The target was a LysR substrate-binding domain-containing protein from Pseudomonas, and the sequence used may be one domain of it. Proteins of the LysR family are bacterial transcription regulators. The binder was a minibinder of 73 residues.

Target sequence: MTVWIRDGDGNDVATTLPQARALLDNALDFGLVRLPLNVAGVHTRMLFEESLVVALPQDHPLCTQRRIKPQDLAGCPMLVLARKFAPGLYDQMLAGFYRRKVTLTIAREMGEFTTQLALVAAGLGLGILPSGAASALPIGVVTRPLTLAMSGAGIGVAWTGLENPRKRALMQVLDELYP

Starting design: MYKINAELLVLSREELKKYMAKKIEEIRKNGGVNPSPLSVKKKKGGYEPEILKIRLKDEPEPFIVMFGSYYHN

In silico complex, binder last:
């Protein structure tokens, strides 16, 4: 597959493309995104919701709990996805901990959930991630639901502008798949 | 202003439906959908975004869909 992305100066920016900017510039018609995403001029629709889980080593003391509360994570070294990859999810998570009067100790931020889970397996901390991203776990890692209310978190589709035939076709398919 | 090039896939509506369901489920299961920069790795030197240019057989205009946001802000 040959893909290239260029800015207005002709520079190759395939690894740095801001998806929301590309939608606003009409360089993309659609993006599949983690919600919430609050960008002026960008419309979103949720396809399905996801909840947060805590990934932890199977011998961790918190494994005795069926559910983990934000208070249980006070002082634990946390591994989280960097904000720039899911700003709405990140901000909503931190706000939820703040409302429960818990300061998260963020030991490391990363760009991929598989890296996060590998670091949990290596004993470097506990992970917080969406339930769908925890579908395959390293040996020695388990998950527990995090008791934190999340609103509007999930996978969605993003687009800009007014309706046109180009945008209608995919939206109709998505309506059929995720009514 | 950005410009994007991607190979064209010509699909029926039923093929598009199957393809989208499969890709979205793959992303959900593997955890590689936005904000992760990658569900597709390129050869030595990094990775590239998964971007598809699709034209339905019964429609004249293609559309471009991207899986993942590599940078926001």
């Amino acid at each position: 597959m040959t893909v290239w992305i260029r800015d207005g100066d002709g520079n190759d920016v395939a690894t740095t493309l801001p998806q929301a900017r590309a939608l606003l510039d009409n360089a993309l018609d659609f993006g599949l995104v983690r919600l919430p995403l609050n960008v002026a001029g960008v419309h979103t629709r949720m396809l399905f919701e996801e909840s947060l889980v805590v990934a932890l080593p199977q011998d961790h003391p918190l494994c005795t709990q069926r559910r983990i509360k934000p208070q249980d994570l006070a002082g634990c070294p946390m591994l989280v996805l960097a904000r720039k990859f899911a700003p709405g999810l990140y901000d909503q998570m931190l706000a939820g901990f703040y409302r429960r009067k818990v300061t998260l100790t963020i030991a490391r931020e990363m760009g991929e959930f598989t890296t996060q889970l590998a670091l949990v397996a290596a004993g470097l901390g506990l992970g917080i991630l969406p339930s769908g991203a925890a579908s395959a776990l390293p040996i020695g890692v388990v998950t527990r639901p995090l008791t934190l209310a999340m609103s509007g978190a999930g996978i969605g589709v993003a687009w800009t502008g007014l309706e046109n035939p180009r945008k209608r076709a995919l939206m109709q398919v998505l309506d059929e798949l995720y009514p | 202003m950005y410009k994007i090039n991607a190979e064209l896939l010509v699909l029926s509506r039923e093929e598009l439906k199957k393809y989208m369901a499969k890709k979205i489920e793959e992303i959900r299961k593997n955890g590689g959908v936005n904000p992760s920069p990658l569900s597709v790795k390129k050869k030595k030197g990094g990775y590239e975004p998964e971007i598809l240019k699709i034209r339905l057989k019964d429609e004249p205009e293609p559309f471009i869909v991207m899986f993942g946001s590599y940078y926001h802000n």

Every structure and outcome reported here was computed by a model; none was measured in an experiment.

In the starting model, the binder lay against the target along two strands and a helix. Its first strand paired backbone to backbone with the target's W4 and R6, while I4 packed on the target's I5, A27 and L28. Its fourth strand, residues 63 to 66, ran beside the target's D29, F30 and L32. Between them, helix 1 set L16, K17 and M20 against the target's L170 and V173, with K17 also forming a salt bridge to E176, and I24 reached L32, F48 and Y178. Loops filled the edges: V33 met I155, P35 met F85, and G68 bonded through its backbone to Q19 and L32. This design was the first template, the running best on which each mutation was tried.

## Trial 1: G68M

Following G68M, the binder was predicted to bind the target more strongly, and the mutant became the template. Position 68 lies in the loop after strand 4. Glycine had offered only backbone hydrogen bonds, to the target's Q19 and L32. Those were no longer listed, but the methionine side chain packed on L32, V33, R34 and I155. The likely reason is that a long hydrophobic chain covered a largely nonpolar patch that glycine had left bare.

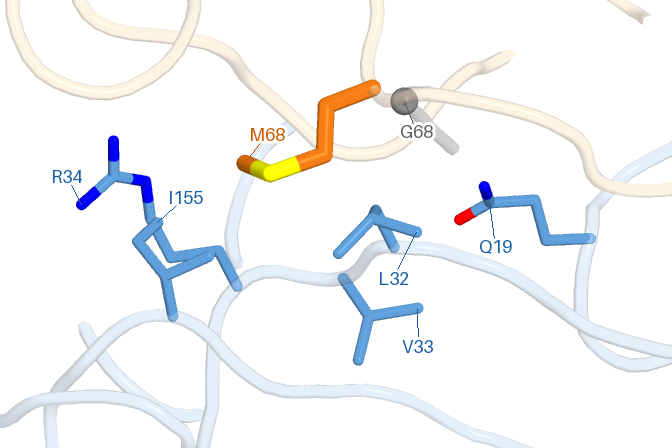
Close-up of G68M, with the old side chain in gray, the new one in orange and the target's Q19, L32, V33, R34 and I155 in blue. Dashes in these pictures mark polar contacts in a single prediction; the text follows the consensus of the predictions, so the two can differ.

## Trial 2: N34Q

N34Q seemed, by prediction, not to matter for binding, and the template was kept. N34 sat in a loop, where its side chain bonded to the backbone of the target's R34 and packed on V33 and R34. Q34 gave up those contacts but bonded to Q19 and packed on F85, and the backbone pairing with F85 remained. One polar amide had replaced another, and the exchange of contacts probably came out even.

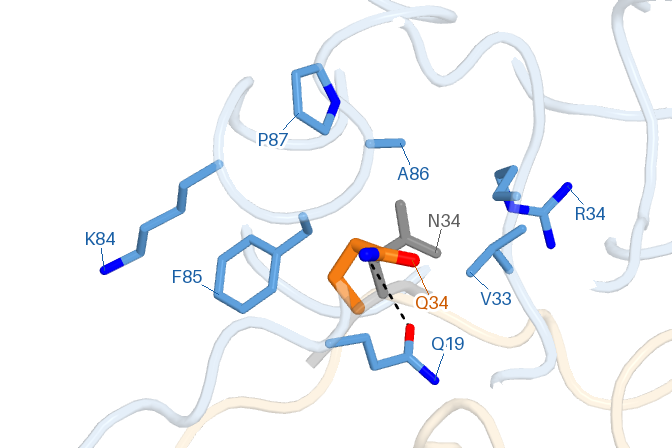
Close-up of N34Q beside the target's Q19, V33, R34 and F85.

## Trial 3: L38F

The likely effect of L38F was that binding got neither stronger nor weaker, so the template did not change. L38, a loop residue, had only grazed the target's K84; the larger phenylalanine packed on it. Nearby, P37 gained contact with T15, while Y2 lost its contact with L17. The added surface may simply have been offset by that loss.

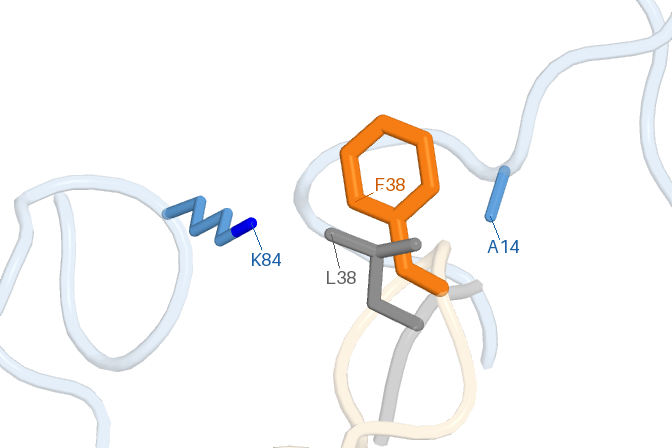
Close-up of L38F beside the target's A14 and K84.

## Trial 4: M1F and K17D

Predicted effect on affinity of M1F with K17D: strongly detrimental. The template stood. At the binder's first residue, M1 had paired through its backbone with the target's G8 and packed on D25; F1 made only slight contacts. On helix 1, K17 had packed on V173 and L177 and bridged to E176. D17 kept only V173 and placed a negative charge near the negative E176, a probable source of repulsion. The pose also shifted, and the two mutations cannot be separated.

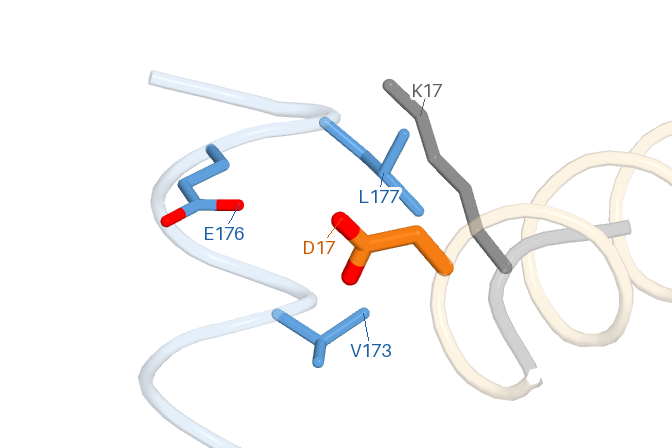
Close-up of K17D beside the target's V173, E176 and L177.

## Trial 5: K41R

Judged against the template, the K41R variant's predicted hold on the target was neither firmer nor looser, and the template was retained. K41 sat in a loop with no steady contact, and R41 only brushed the target's T2. Y2 gained a hydrogen bond to D25, while M1 lost its pairing with G8. Since the mutation kept the positive charge and the site lay at the margin, little change was to be expected.

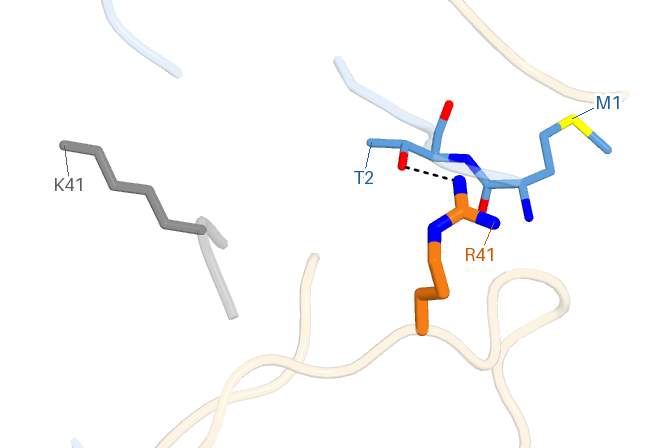
Close-up of K41R beside the target's M1 and T2, with the old binder laid onto the new pose.

## Trial 6: Y2F and E61I

When Y2F and E61I were introduced together, the complex was predicted to be weaker, and the template stayed in place. Y2, just before strand 1, had packed on the target's D7, V13, L17 and R21. F2 kept R21 but turned to I5, A22 and A27. E61, in the loop before strand 4, had lightly touched R166, and I61 packed on it. Isoleucine cannot offer the negative charge that suits an arginine, which may have contributed, but the pair leaves the blame unassigned.

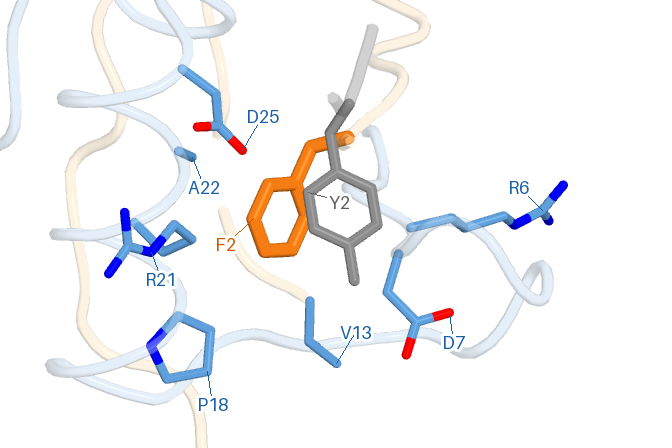
Close-up of Y2F beside the target's D7, V13, R21 and A22.

## Trial 7: Y2F and I24A

Following Y2F and I24A, the binder was predicted to bind probably more weakly, though with some doubt; the template was not replaced. F2 this time kept D7, V13 and L17 and added I5, D25 and A27. On helix 1, I24 had packed on the target's L32, F48 and Y178, and A24 barely reached them. Lost hydrophobic bulk at position 24 is a plausible cause, although Y2F came with it.

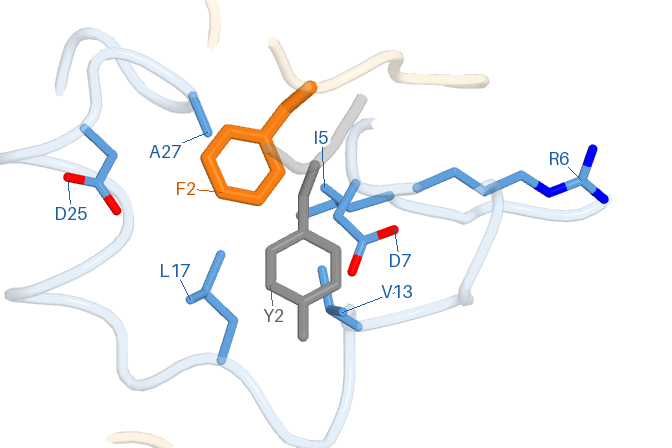
Close-up of Y2F beside the target's I5, D7, V13, L17 and A27, with the old binder laid onto the new pose.

## Trial 8: K3Y and K43Y

K3Y and K43Y together seemed, by prediction, to help binding, and the double mutant became the template. Position 3, on strand 1, paired through its backbone with the target's R6 both before and after. Position 43, in a loop, had no steady contact in either form. Elsewhere Y2 gained a hydrogen bond to D25 and P37 packed on T15, while M66 lost its bond to Q19. The contacts do not clearly explain the gain, and neither tyrosine can be credited alone.

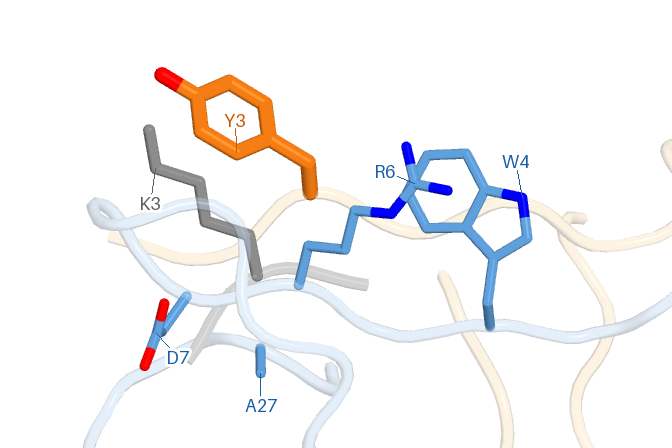
Close-up of K3Y beside the target's W4, R6, D7 and A27.

## Trial 9: I27T and I64V

The likely effect of I27T with I64V was that binding got weaker, so the template was unchanged. On helix 1, I27 had only skimmed the target's L32, and T27 packed on it. On strand 4, V64 kept every listed contact of I64: packing on L28 and backbone bonds with D29 and F30. Both mutations trimmed hydrophobic bulk, which may be the cause, though the contacts themselves showed no loss.

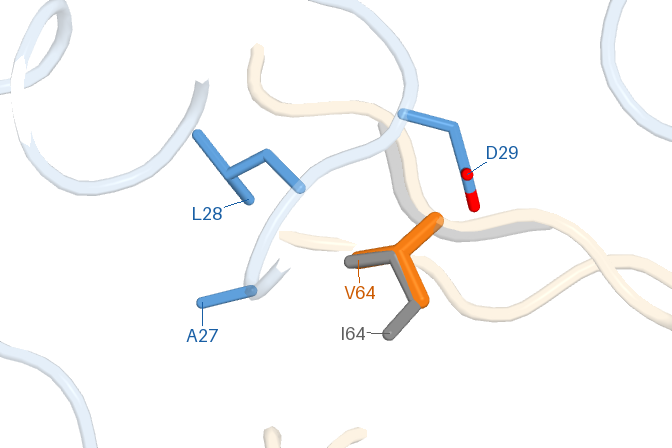
Close-up of I64V beside the target's A27, L28 and D29.

## Trial 10: S39E and M68R

Predicted effect on affinity of S39E with M68R: detrimental. The template remained. S39 had lightly touched the target's A14, and E39 touched nothing steadily. M68 had packed on L32, V33, R34 and I155, but R68 kept none of these, and N34 lost its contacts with V33 and R34. A charged chain probably suited this patch poorly, particularly with the target's own positive R34 close by.

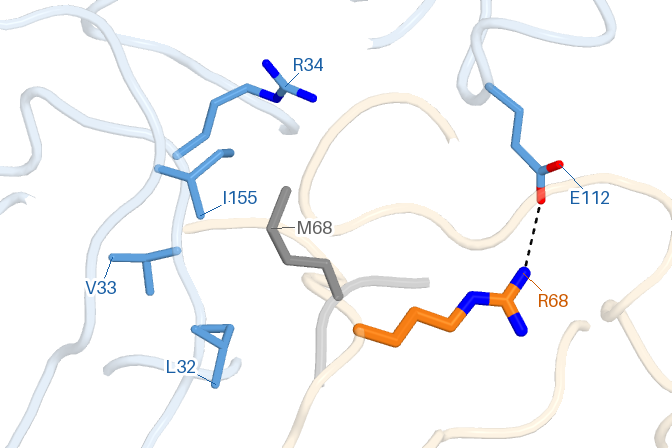
Close-up of M68R beside the target's L32, V33, R34 and I155.

## Trial 11: N5M and K17F

Judged against the template, the variant with N5M and K17F had a far looser predicted hold, and the template was kept. On strand 1, N5 had paired with the backbone of the target's W4, and its side chain had bonded to the backbone of T2. M5 only packed on W4. On helix 1, F17 still packed on V173, E176 and L177 but lost the salt bridge to E176. Each mutation removed polar bonding that its hydrophobic replacement could not restore, and their shares are unknown.

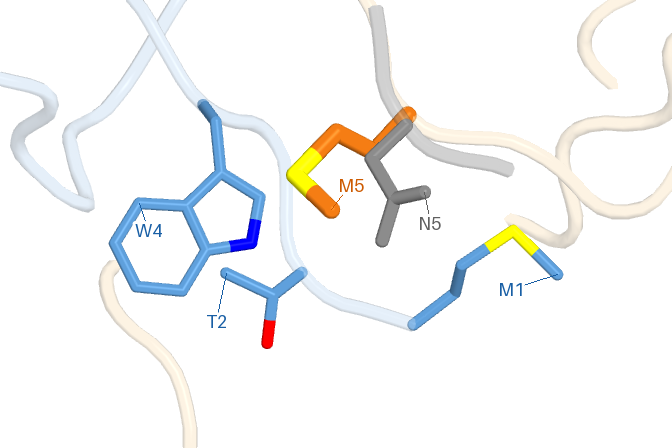
Close-up of N5M beside the target's M1, T2 and W4.

## Trial 12: I4N

When I4N was introduced, the complex was predicted to be far weaker, and the template held. I4, on strand 1, had packed on the target's I5 and A27. N4 made no steady contact, and M1 lost its pairing with G8. A polar amide was probably a poor substitute for a hydrophobic side chain against these nonpolar neighbors.

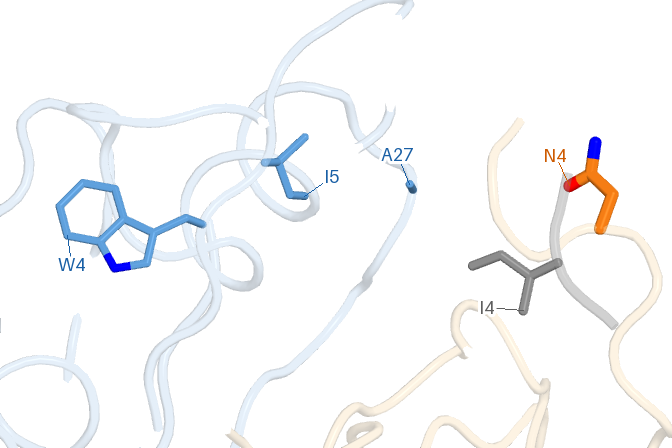
Close-up of I4N beside the target's W4, I5 and A27.

## Trial 13: Y2V

Following Y2V, the binder was predicted to bind the target more weakly, and the template was carried on. Y2 had packed on I5, D7, V13, L17, D25 and A27 and had bonded to D25. V2 kept only I5, and the backbone pairing of Y3 with R6 was lost as well. Valine is smaller than tyrosine and has no hydroxyl, which likely explains the lost reach.

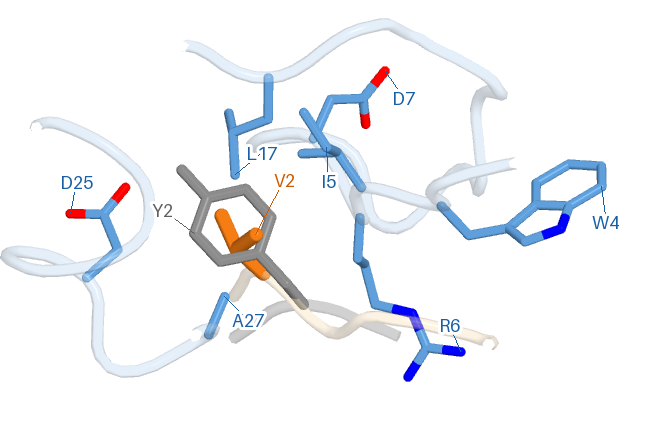
Close-up of Y2V beside the target's I5, D7, L17, D25 and A27.

## Trial 14: N5F and L16V

N5F and L16V together seemed, by prediction, to hurt binding badly, and the template was left as it was. F5 kept the backbone pairing with the target's W4 but lost the side-chain bond to the backbone of T2. On helix 1, L16 had packed on L170 and V173, and the shorter V16 barely touched them. The losses of a polar bond and of hydrophobic bulk are both plausible causes.

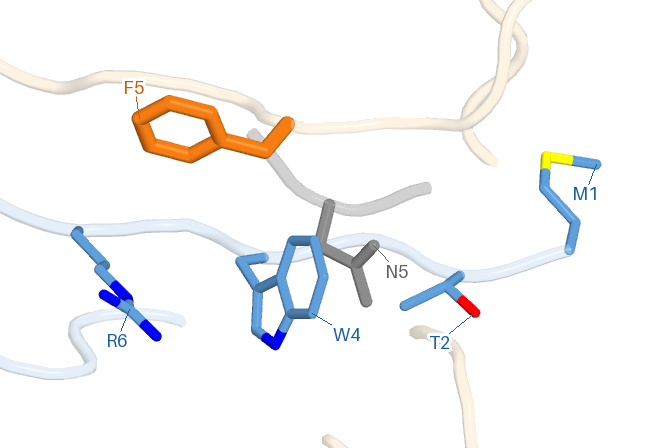
Close-up of N5F beside the target's M1, T2 and W4.

## Trial 15: R28V and G31D

The likely effect of R28V with G31D was that binding got far weaker, and the template was not altered. At the end of helix 1, V28 kept the packing on the target's F48 and added G132. In the next loop, G31 had made only light contacts, and D31 packed on F113. A charged group against an aromatic ring may have been unfavorable, but the pose shifted too, and the mutations were not tested apart.

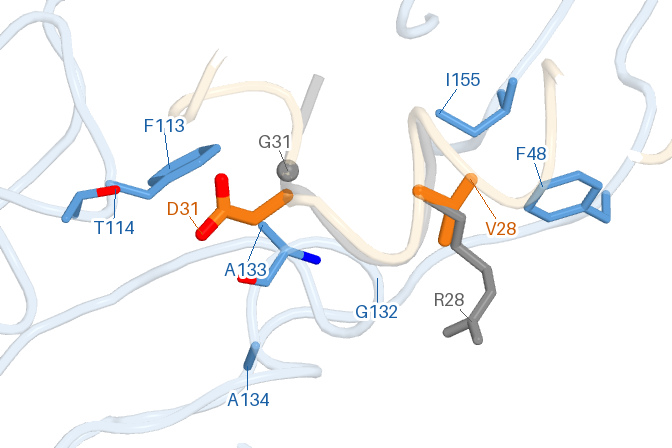
Close-up of R28V and G31D beside the target's F48, F113, G132 and A133.

## Trial 16: M68F

Predicted effect on affinity of M68F: strongly detrimental. The template persisted. F68 still packed on the target's L32, V33 and I155, losing only R34, yet the pose shifted and contacts loosened elsewhere, including I24 with L32. The rigid aromatic ring may have fitted less well than the flexible methionine, since hydrophobic character was retained.

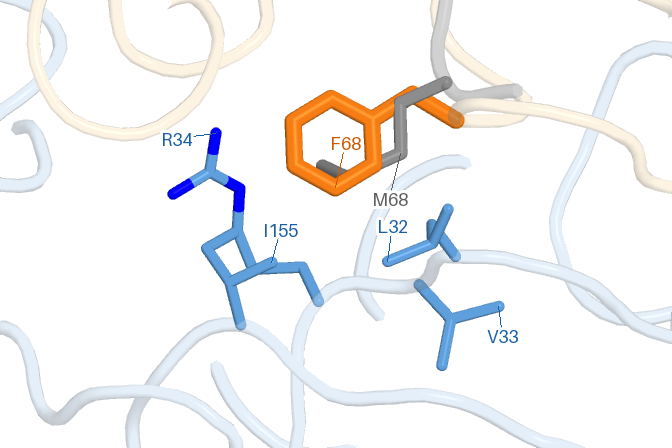
Close-up of M68F beside the target's L32, V33, R34 and I155.

## Trial 17: E61D

Judged against the template, the E61D variant's predicted hold on the target was looser, and the template was maintained. Both side chains only lightly touched the target's R166, and the charge was the same. Aspartate is shorter, which may have weakened its attraction to the arginine, but the contacts showed little beyond Y2 losing I5.

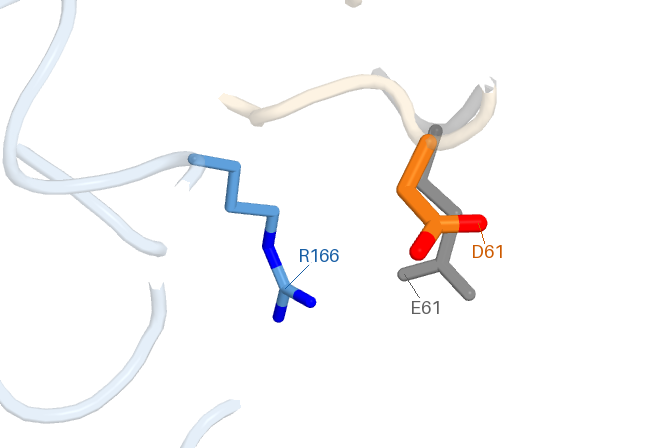
Close-up of E61D beside the target's R166.

## Trial 18: P49Y and V65N

When P49Y and V65N were introduced, the complex was predicted to be far weaker, and the template stayed. Y49, in a loop, packed on the target's M1, which P49 had barely met. On strand 4, V65 had packed on F30; N65 instead showed backbone bonds with D29 and F30. The pose shifted, and M1 and Y2 lost contacts at the other strand. Replacing a hydrophobic side chain with a polar one beside F30 may have contributed, but the pair was not separated.

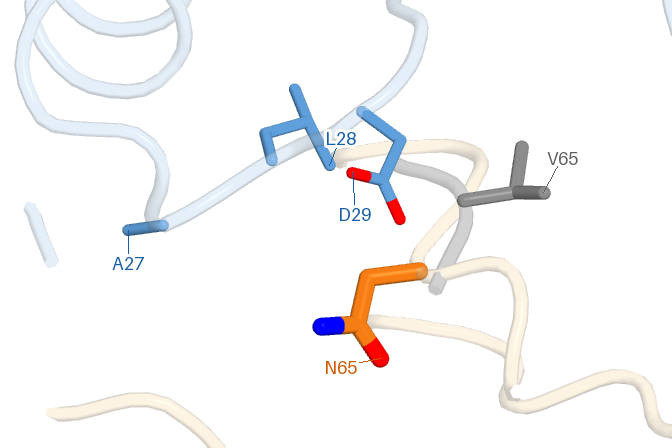
Close-up of V65N beside the target's A27, L28 and D29, with the old binder laid onto the new pose.

## Final design

The overall best was the template from trial 8, carrying G68M, K3Y and K43Y. It was predicted to bind far more strongly than the starting design, and its modelled interface was confident.

Final sequence: MYYINAELLVLSREELKKYMAKKIEEIRKNGGVNPSPLSVKKYKGGYEPEILKIRLKDEPEPFIVMFMSYYHN

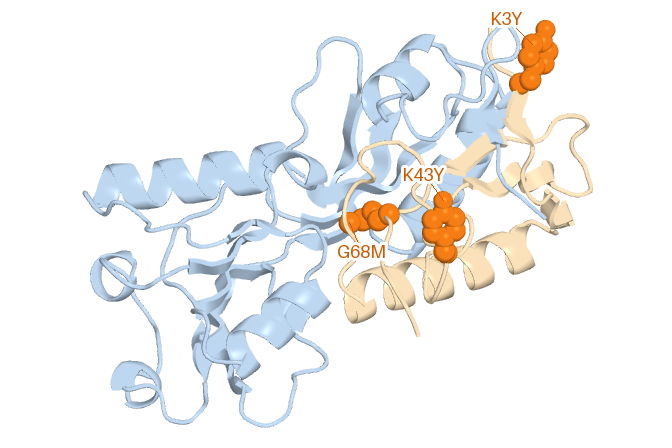
The whole final complex, with the target in pale blue, the binder in pale orange and the side chains that differ from the start as orange spheres.

## What this target wanted from a binder

The predictions favored a binder that kept both pairing strands and the helix between them. On strand 1, position 4 called for a hydrophobic side chain against the target's I5 and A27. Position 5 appeared to favor asparagine, which bonded to the T2 backbone; both hydrophobic replacements fared far worse, though each came with a helix mutation. Just before the strand, tyrosine was the best choice tried at position 2. Valine alone was worse, while phenylalanine was tested only in company.

On helix 1, the predictions leaned toward hydrophobic bulk at positions 16 and 24 and a positive charge at 17, facing E176, though all of these were tested only in pairs. On strand 4, keeping isoleucine at 64 and valine at 65 was the safer course, with the same caveat.

Position 68 gave the clearest lesson: methionine was favored over glycine and phenylalanine, and arginine, tested with S39E, also did worse. The predictions therefore favored a flexible hydrophobic chain there, not just any hydrophobic one. At 61, glutamate was favored over the shorter aspartate, opposite R166.

Positions 34, 38 and 41 tolerated the similar residues tried. The tyrosines at 3 and 43 were favored as a pair, for reasons the contacts left open. The main things to avoid were polar side chains in the hydrophobic contacts, negative charge near E176, and changes that disturbed the pose.